Scientist: An arginine reaches out from a strand of our target, a pyridoxamine 5'-phosphate oxidase N-terminal domain-containing protein from Actinomycetota. The binder facing it is a nanobody.

The target sequence is: MFDPAVRFTQSPVARLATVTPEGIPHVVPVVFAVDNDLIFTAVDAKPKSTRRLRRLTNIERTPQVSLLVDHYDDDWTQLWWVRADGVAQIHPAGAVLHTGYRLLRAKYAQYQSVLLDGPVICVAVRRWSSWHA

The starting nanobody is: QVQLVESGGGVVQPGRSLRLSCAASGFIFEIAAMGWYRQAPGKQRELVASIYFNNRETNYADSVKGRFTISRDNSKNTMYLQMNSLKPEDTAVYYCAKPKGATRPNEADYWGQGTQVTVSS

This is the structural model for those sequences.
Amino acid sequence: MFDPAVRFTQSPVARLATVTPEGIPHVVPVVFAVDNDLIFTAVDAKPKSTRRLRRLTNIERTPQVSLLVDHYDDDWTQLWWVRADGVAQIHPAGAVLHTGYRLLRAKYAQYQSVLLDGPVICVAVRRWSSWHA
Amino acid sequence: QVQLVESGGGVVQPGRSLRLSCAASGFIFEIAAMGWYRQAPGKQRELVASIYFNNRETNYADSVKGRFTISRDNSKNTMYLQMNSLKPEDTAVYYCAKPKGATRPNEADYWGQGTQVTVSS
């Protein structure tokens, strides 16, 4: 039985789509955690490339974002995707940051050794869309 | 413990204004979707207005568009409903509520006690 909320929540990686100030699409993979209609993802505080800075800049100017999770299988009767469309906020400190860190550490054991020290992006989902074969 | 406390209701003449307030505690207010609902005698409770993160992410019932304004002050954990040009059909108990999520405004987790608004001559 296809349950989009479960499939999205349990997936290890989503593709985060943002829009540049020039109106150009920008898509990157993210790890993330879900709490009802809220999606949390963290950003490294120290920039290693302009791509990380770009998603923060994009959200600051255009907070409408999408996240996509999908499943490919050579048996095409098993294909599905789930998309969240919503509004993002950037939280560099405070209760929302700590909630995001807690949820991310619960989902990804890697965060026991990989430092969480950057801002958290919190997406309030406005619409869930999905498809399955 | 989640608490939602409405205030600002009363009896007013048609064409006048009222401002409702909802004081919230027990959850992270600034990321919660919030809503105002009303229930007139003999009718089902209906959504009046909803609000996401900030004062630009709002939605209104057709019957109140242009007359009512929902807003929030995240520093005070308070949501407001400014009700202008009140009509007798706006008479109802008004509730603030925290819905389960922005995608499910009719499925609220928590409700206030309600505040009566009566519009009559």

How do they meet?

Colleague: The structures and binding outcomes are all computed predictions, not measurements. Numbering runs sequentially along each chain, without an antibody scheme.

That arginine is target R126. In the binder's CDR2 loop, Y52 rests against it, while E57 forms a salt bridge with it and touches target V87. Binder F53 lies across target strand residues V87, Q89 and A124.

In CDR3, A102 and T103 make backbone hydrogen bonds to D37 in a target loop. T103 also bonds to D37 through its side chain and nestles against target V125, R126 and W128. CDR1 meets a target helix, with I28 against A95, and E30 and I31 against V96. I31 also reaches target L38.

Scientist: Taking that as the working design, should the F53W/T103Q mutant bind worse?

Colleague: Yes, it is predicted to bind worse. Both side chains grow, and the mutant cannot be placed reliably on the target. Tryptophan may crowd the strands, or glutamine may spoil threonine's close fit beside target D37.

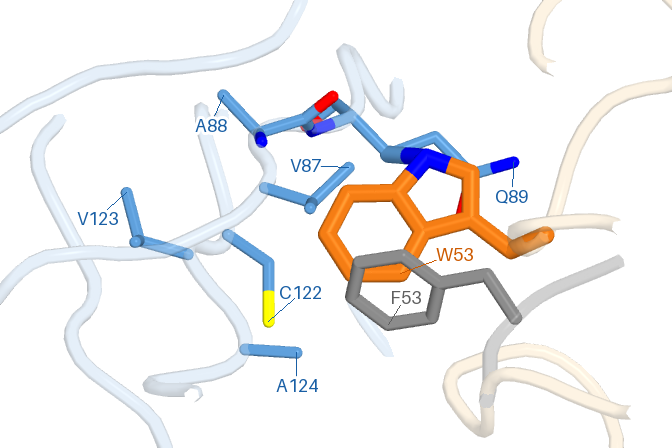
Binder F53W is shown near target V87, Q89 and A124, with the old side chain gray, the new one orange and target residues blue. These views use one predicted model apiece and draw its polar contacts as dashes; the text follows the consensus of the predictions, so the two can differ.

Scientist: What's the verdict on I28V/T103H?

Colleague: Unfavourable, with weaker predicted binding. Valine shortens the side chain touching target A95, and histidine puts a ring where threonine bonds to target D37. No dependable arrangement emerges, and either substitution could be responsible.

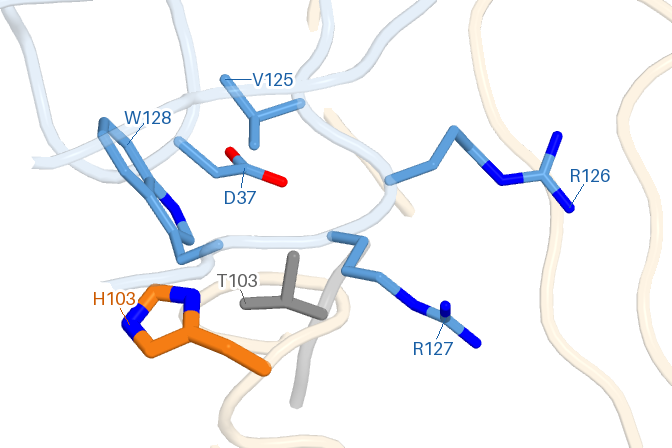
Binder T103H is shown beside target D37, V125, R126 and W128.

Scientist: Is F53D/E57R a poorer binder than the working design?

Colleague: Yes, it is expected to be poorer. Its contacts are uncertain, but aspartate brings charge to a largely nonpolar patch, and arginine replaces the partner of target R126 with a like charge. Both are plausible costs.

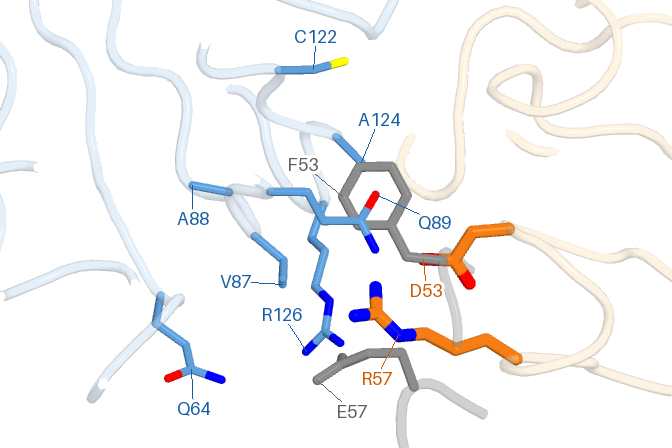
Binder F53D/E57R is shown with target V87, Q89, A124 and R126.

Scientist: How would you tag Y52F/E57D: better, worse or tie?

Colleague: Better, by a large predicted margin. Where Y52 meets only target R126, F52, lacking the hydroxyl, also lies against V87, A124 and V125. The shorter D57 gives up target V87 but keeps the salt bridge and rests against R126. Elsewhere, binder I28 gains target V96, and binder R104 gains a salt bridge to D37.

A wholly nonpolar ring may settle more easily onto these strands, though the shorter acid could matter too. The pair carries forward as the working design.

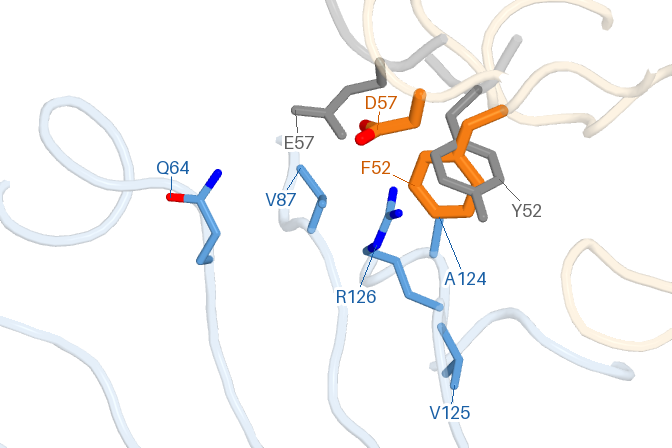
Binder Y52F/E57D is shown with target V87, A124, V125 and R126.

Scientist: Is N55D/R104N a weaker or stronger partner for the target?

Colleague: Much weaker, the prediction suggests. N55 in CDR2 has no consistent contact, whereas R104 in CDR3 hydrogen-bonds to target N36 and pairs with D37. The mutant's placement is unclear. Losing arginine's charge and reach is a likely cost, but the added acid may contribute.

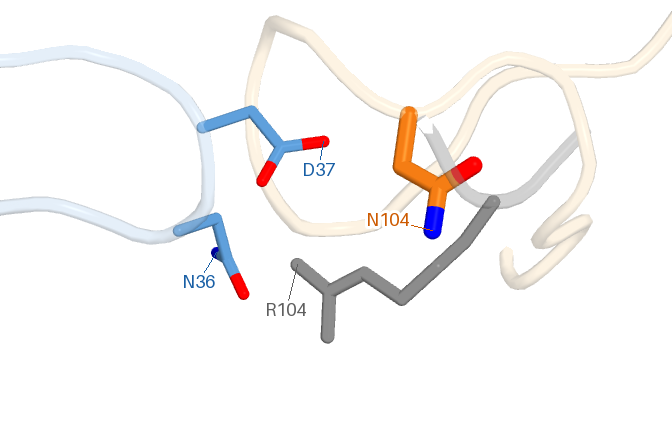
Binder R104N is overlaid on the earlier design's pose, beside target N36 and D37.

Scientist: With F52Q/T103Y, does the binder become less sticky?

Colleague: Yes, far less sticky, as modelled. Glutamine puts a polar amide where F52 covers the strands, and tyrosine is much bulkier than the threonine beside target D37 and W128. Lost packing and crowding are only inferences, since no trustworthy complex emerges.

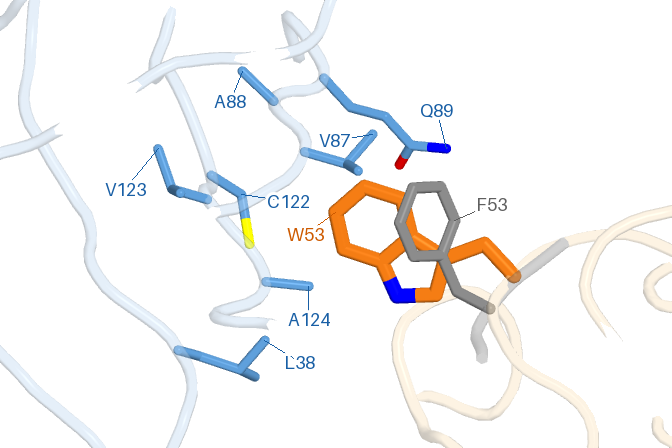
Binder F53W is shown near target V87, Q89, C122 and A124.

Scientist: Before that mutant in the sequence comes F53W/A102V. Should it bind worse than the same working design?

Colleague: Yes, it is predicted to be worse. W53 keeps target V87, Q89 and A124 and adds C122, but V102 loses the backbone bond to target D37 and only grazes that region. Binder I31 also loses contact with target C122, F52 with V125, and D57 its packing against R126. The larger side chains may nudge the loops out of position. The expected loss is milder than for F52Q/T103Y.

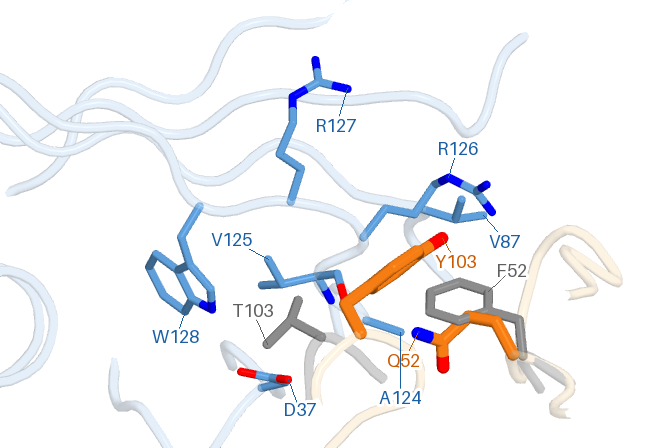
Binder F52Q/T103Y is overlaid on the earlier design's pose, near target D37, V87, R126 and W128.

Scientist: What's the verdict on F52R/T103E?

Colleague: Very unfavourable, with much weaker computed binding. The new contacts are unresolved. In the old arrangement, arginine would sit beside target R126 and glutamate beside target D37, so each could meet repulsion where the previous residue fits closely.

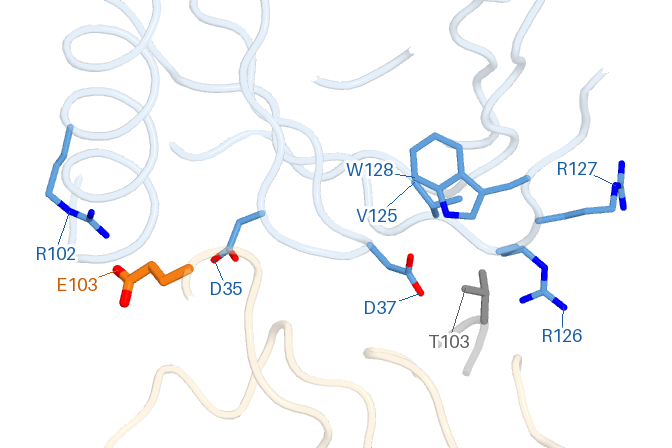
Binder T103E is overlaid on the earlier design's pose, near target D37, R126 and W128.

Scientist: Is I28F/F53S a poorer binder?

Colleague: Yes, far poorer by prediction, with no settled placement. Phenylalanine may be awkward where I28 meets target A95 and V96, while serine removes the ring covering target V87, Q89 and A124.

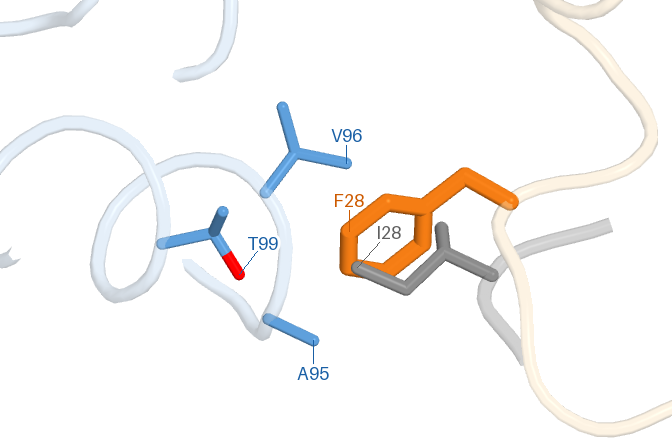
Binder I28F is shown beside target A95, V96 and T99.

Scientist: Better, worse or tie for I28F/R104H?

Colleague: Worse, and the predicted drop is large. The same ring is introduced at the helix, while histidine, shorter than arginine and mostly neutral, is unlikely to preserve the salt bridge to target D37. The geometry is uncertain, and I28F cannot be blamed alone because it again has a companion.

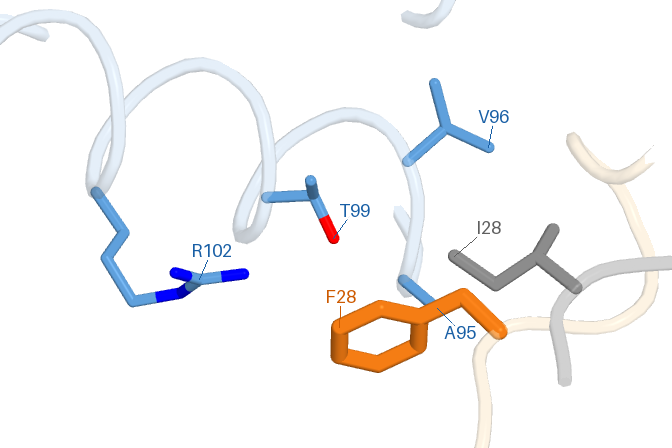
Binder I28F is shown with target A95, V96, T99 and R102.

Scientist: Does I28V/F52D make a weaker or stronger partner?

Colleague: A far weaker one, it appears from the prediction. Valine trims the side chain at the helix, and aspartate replaces the ring against target V87, A124 and V125. No reliable structure settles the cause, but burying a charge there could be costly even with target R126 nearby.

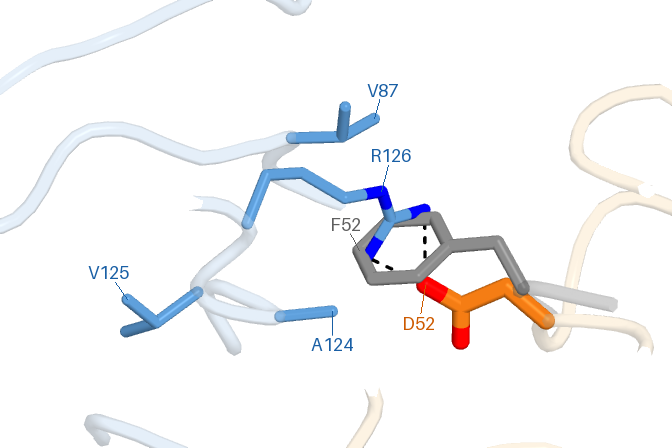
Binder F52D is shown with target V87, A124, V125 and R126.

Scientist: Does F53S/R104T make the binder less sticky?

Colleague: Yes, it is expected to be less sticky. S53 only brushes target A124, and T104 only skims target D37, without arginine's salt bridge or its hydrogen bond to N36. The unchanged binder F52 also loses target V87, A124 and V125, suggesting that its seating depends on the rest of the interface.

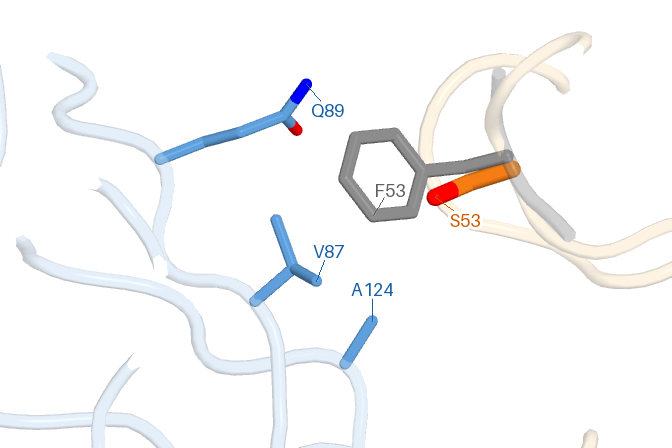
Binder F53S is shown beside target V87, Q89 and A124.

Scientist: Should I28V/R104Y bind worse than the working design?

Colleague: Yes, much worse in the prediction. Valine has less reach toward target A95 and V96, and tyrosine offers bulk but no positive charge for target D37. Those are possible explanations only, as the mutant has no convincing placement.

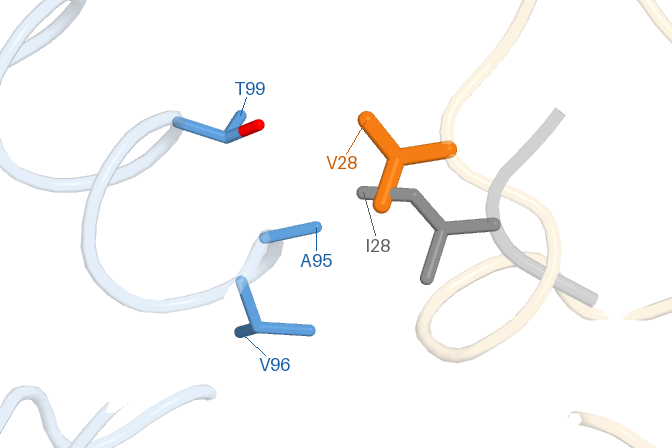
Binder I28V is shown near target A95, V96 and T99.

Scientist: What's the verdict on F52I/A102V?

Colleague: Favourable: predicted binding improves. I52 keeps target V87, A124 and R126 while giving up V125, and this time V102 retains the backbone bond to target D37. Binder F53 extends onto target A88 and C122, and binder K100 meets N36. In exchange, I28 loses target V96, D57 its packing against R126, and R104 its hydrogen bond to N36.

Isoleucine may let the neighbouring ring settle more fully, although neither substitution is tested alone. Both join the working design.

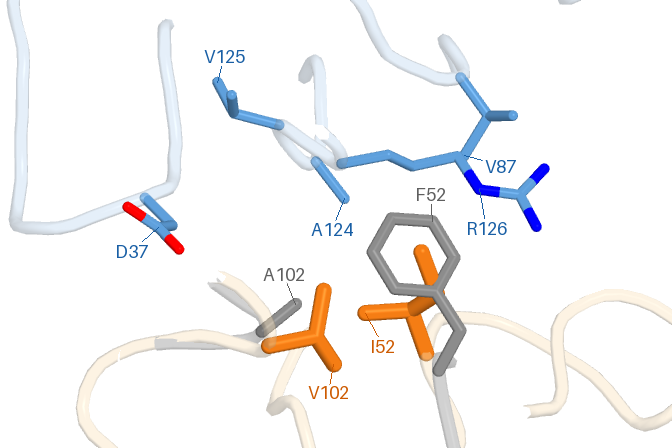
Binder F52I/A102V is shown with target D37, V87, A124 and R126.

Scientist: Is F53Y/G101I a poorer binder than that?

Colleague: Yes, it is modelled as far poorer. Tyrosine adds a hydroxyl to a ring already fitted against the strands. G101 in CDR3 makes only glancing contact with target D37, but isoleucine could restrict the loop's shape. The new contacts cannot be assigned with confidence, so the working design stays.

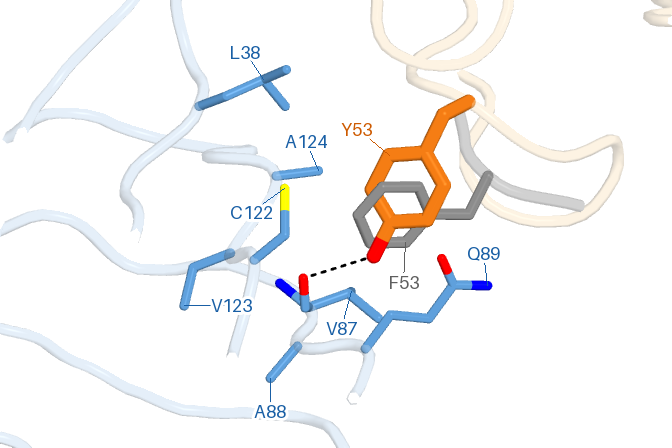
Binder F53Y is shown among target V87, A88, Q89, C122 and A124.

Scientist: Which design comes out best overall?

Colleague: The one carrying Y52I/E57D/A102V relative to the start. It is predicted to bind far better, and its interface is modelled with confidence.

Its sequence is: QVQLVESGGGVVQPGRSLRLSCAASGFIFEIAAMGWYRQAPGKQRELVASIIFNNRDTNYADSVKGRFTISRDNSKNTMYLQMNSLKPEDTAVYYCAKPKGVTRPNEADYWGQGTQVTVSS

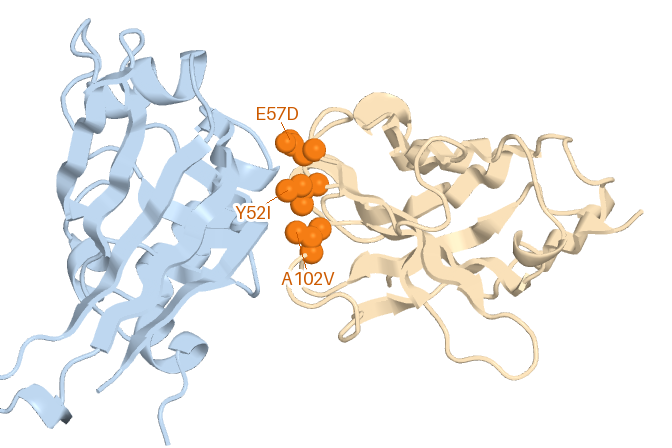
The whole final complex is shown with the target pale blue, the binder pale orange and side chains that differ from the start as orange spheres.

Scientist: So what does this target want from a binder?

Colleague: The predictions favour nonpolar cover for the strands around target V87 and A124, using isoleucine or phenylalanine at binder position 52 and phenylalanine at 53. Beside them, they favour an acid at 57, aspartate in the best design, to pair with target R126.

Around target D37, they favour a backbone hydrogen bond from binder 102, a compact hydrogen-bonding threonine at 103 and a positive arginine at 104. Binder I28, E30 and I31 supply the helix contacts.

They discourage polar or charged side chains at 52, reversing the charge at 57, and the replacements tried for I28, F53, T103 and R104. Every mutant pairs two substitutions, so these preferences for individual positions remain inferences.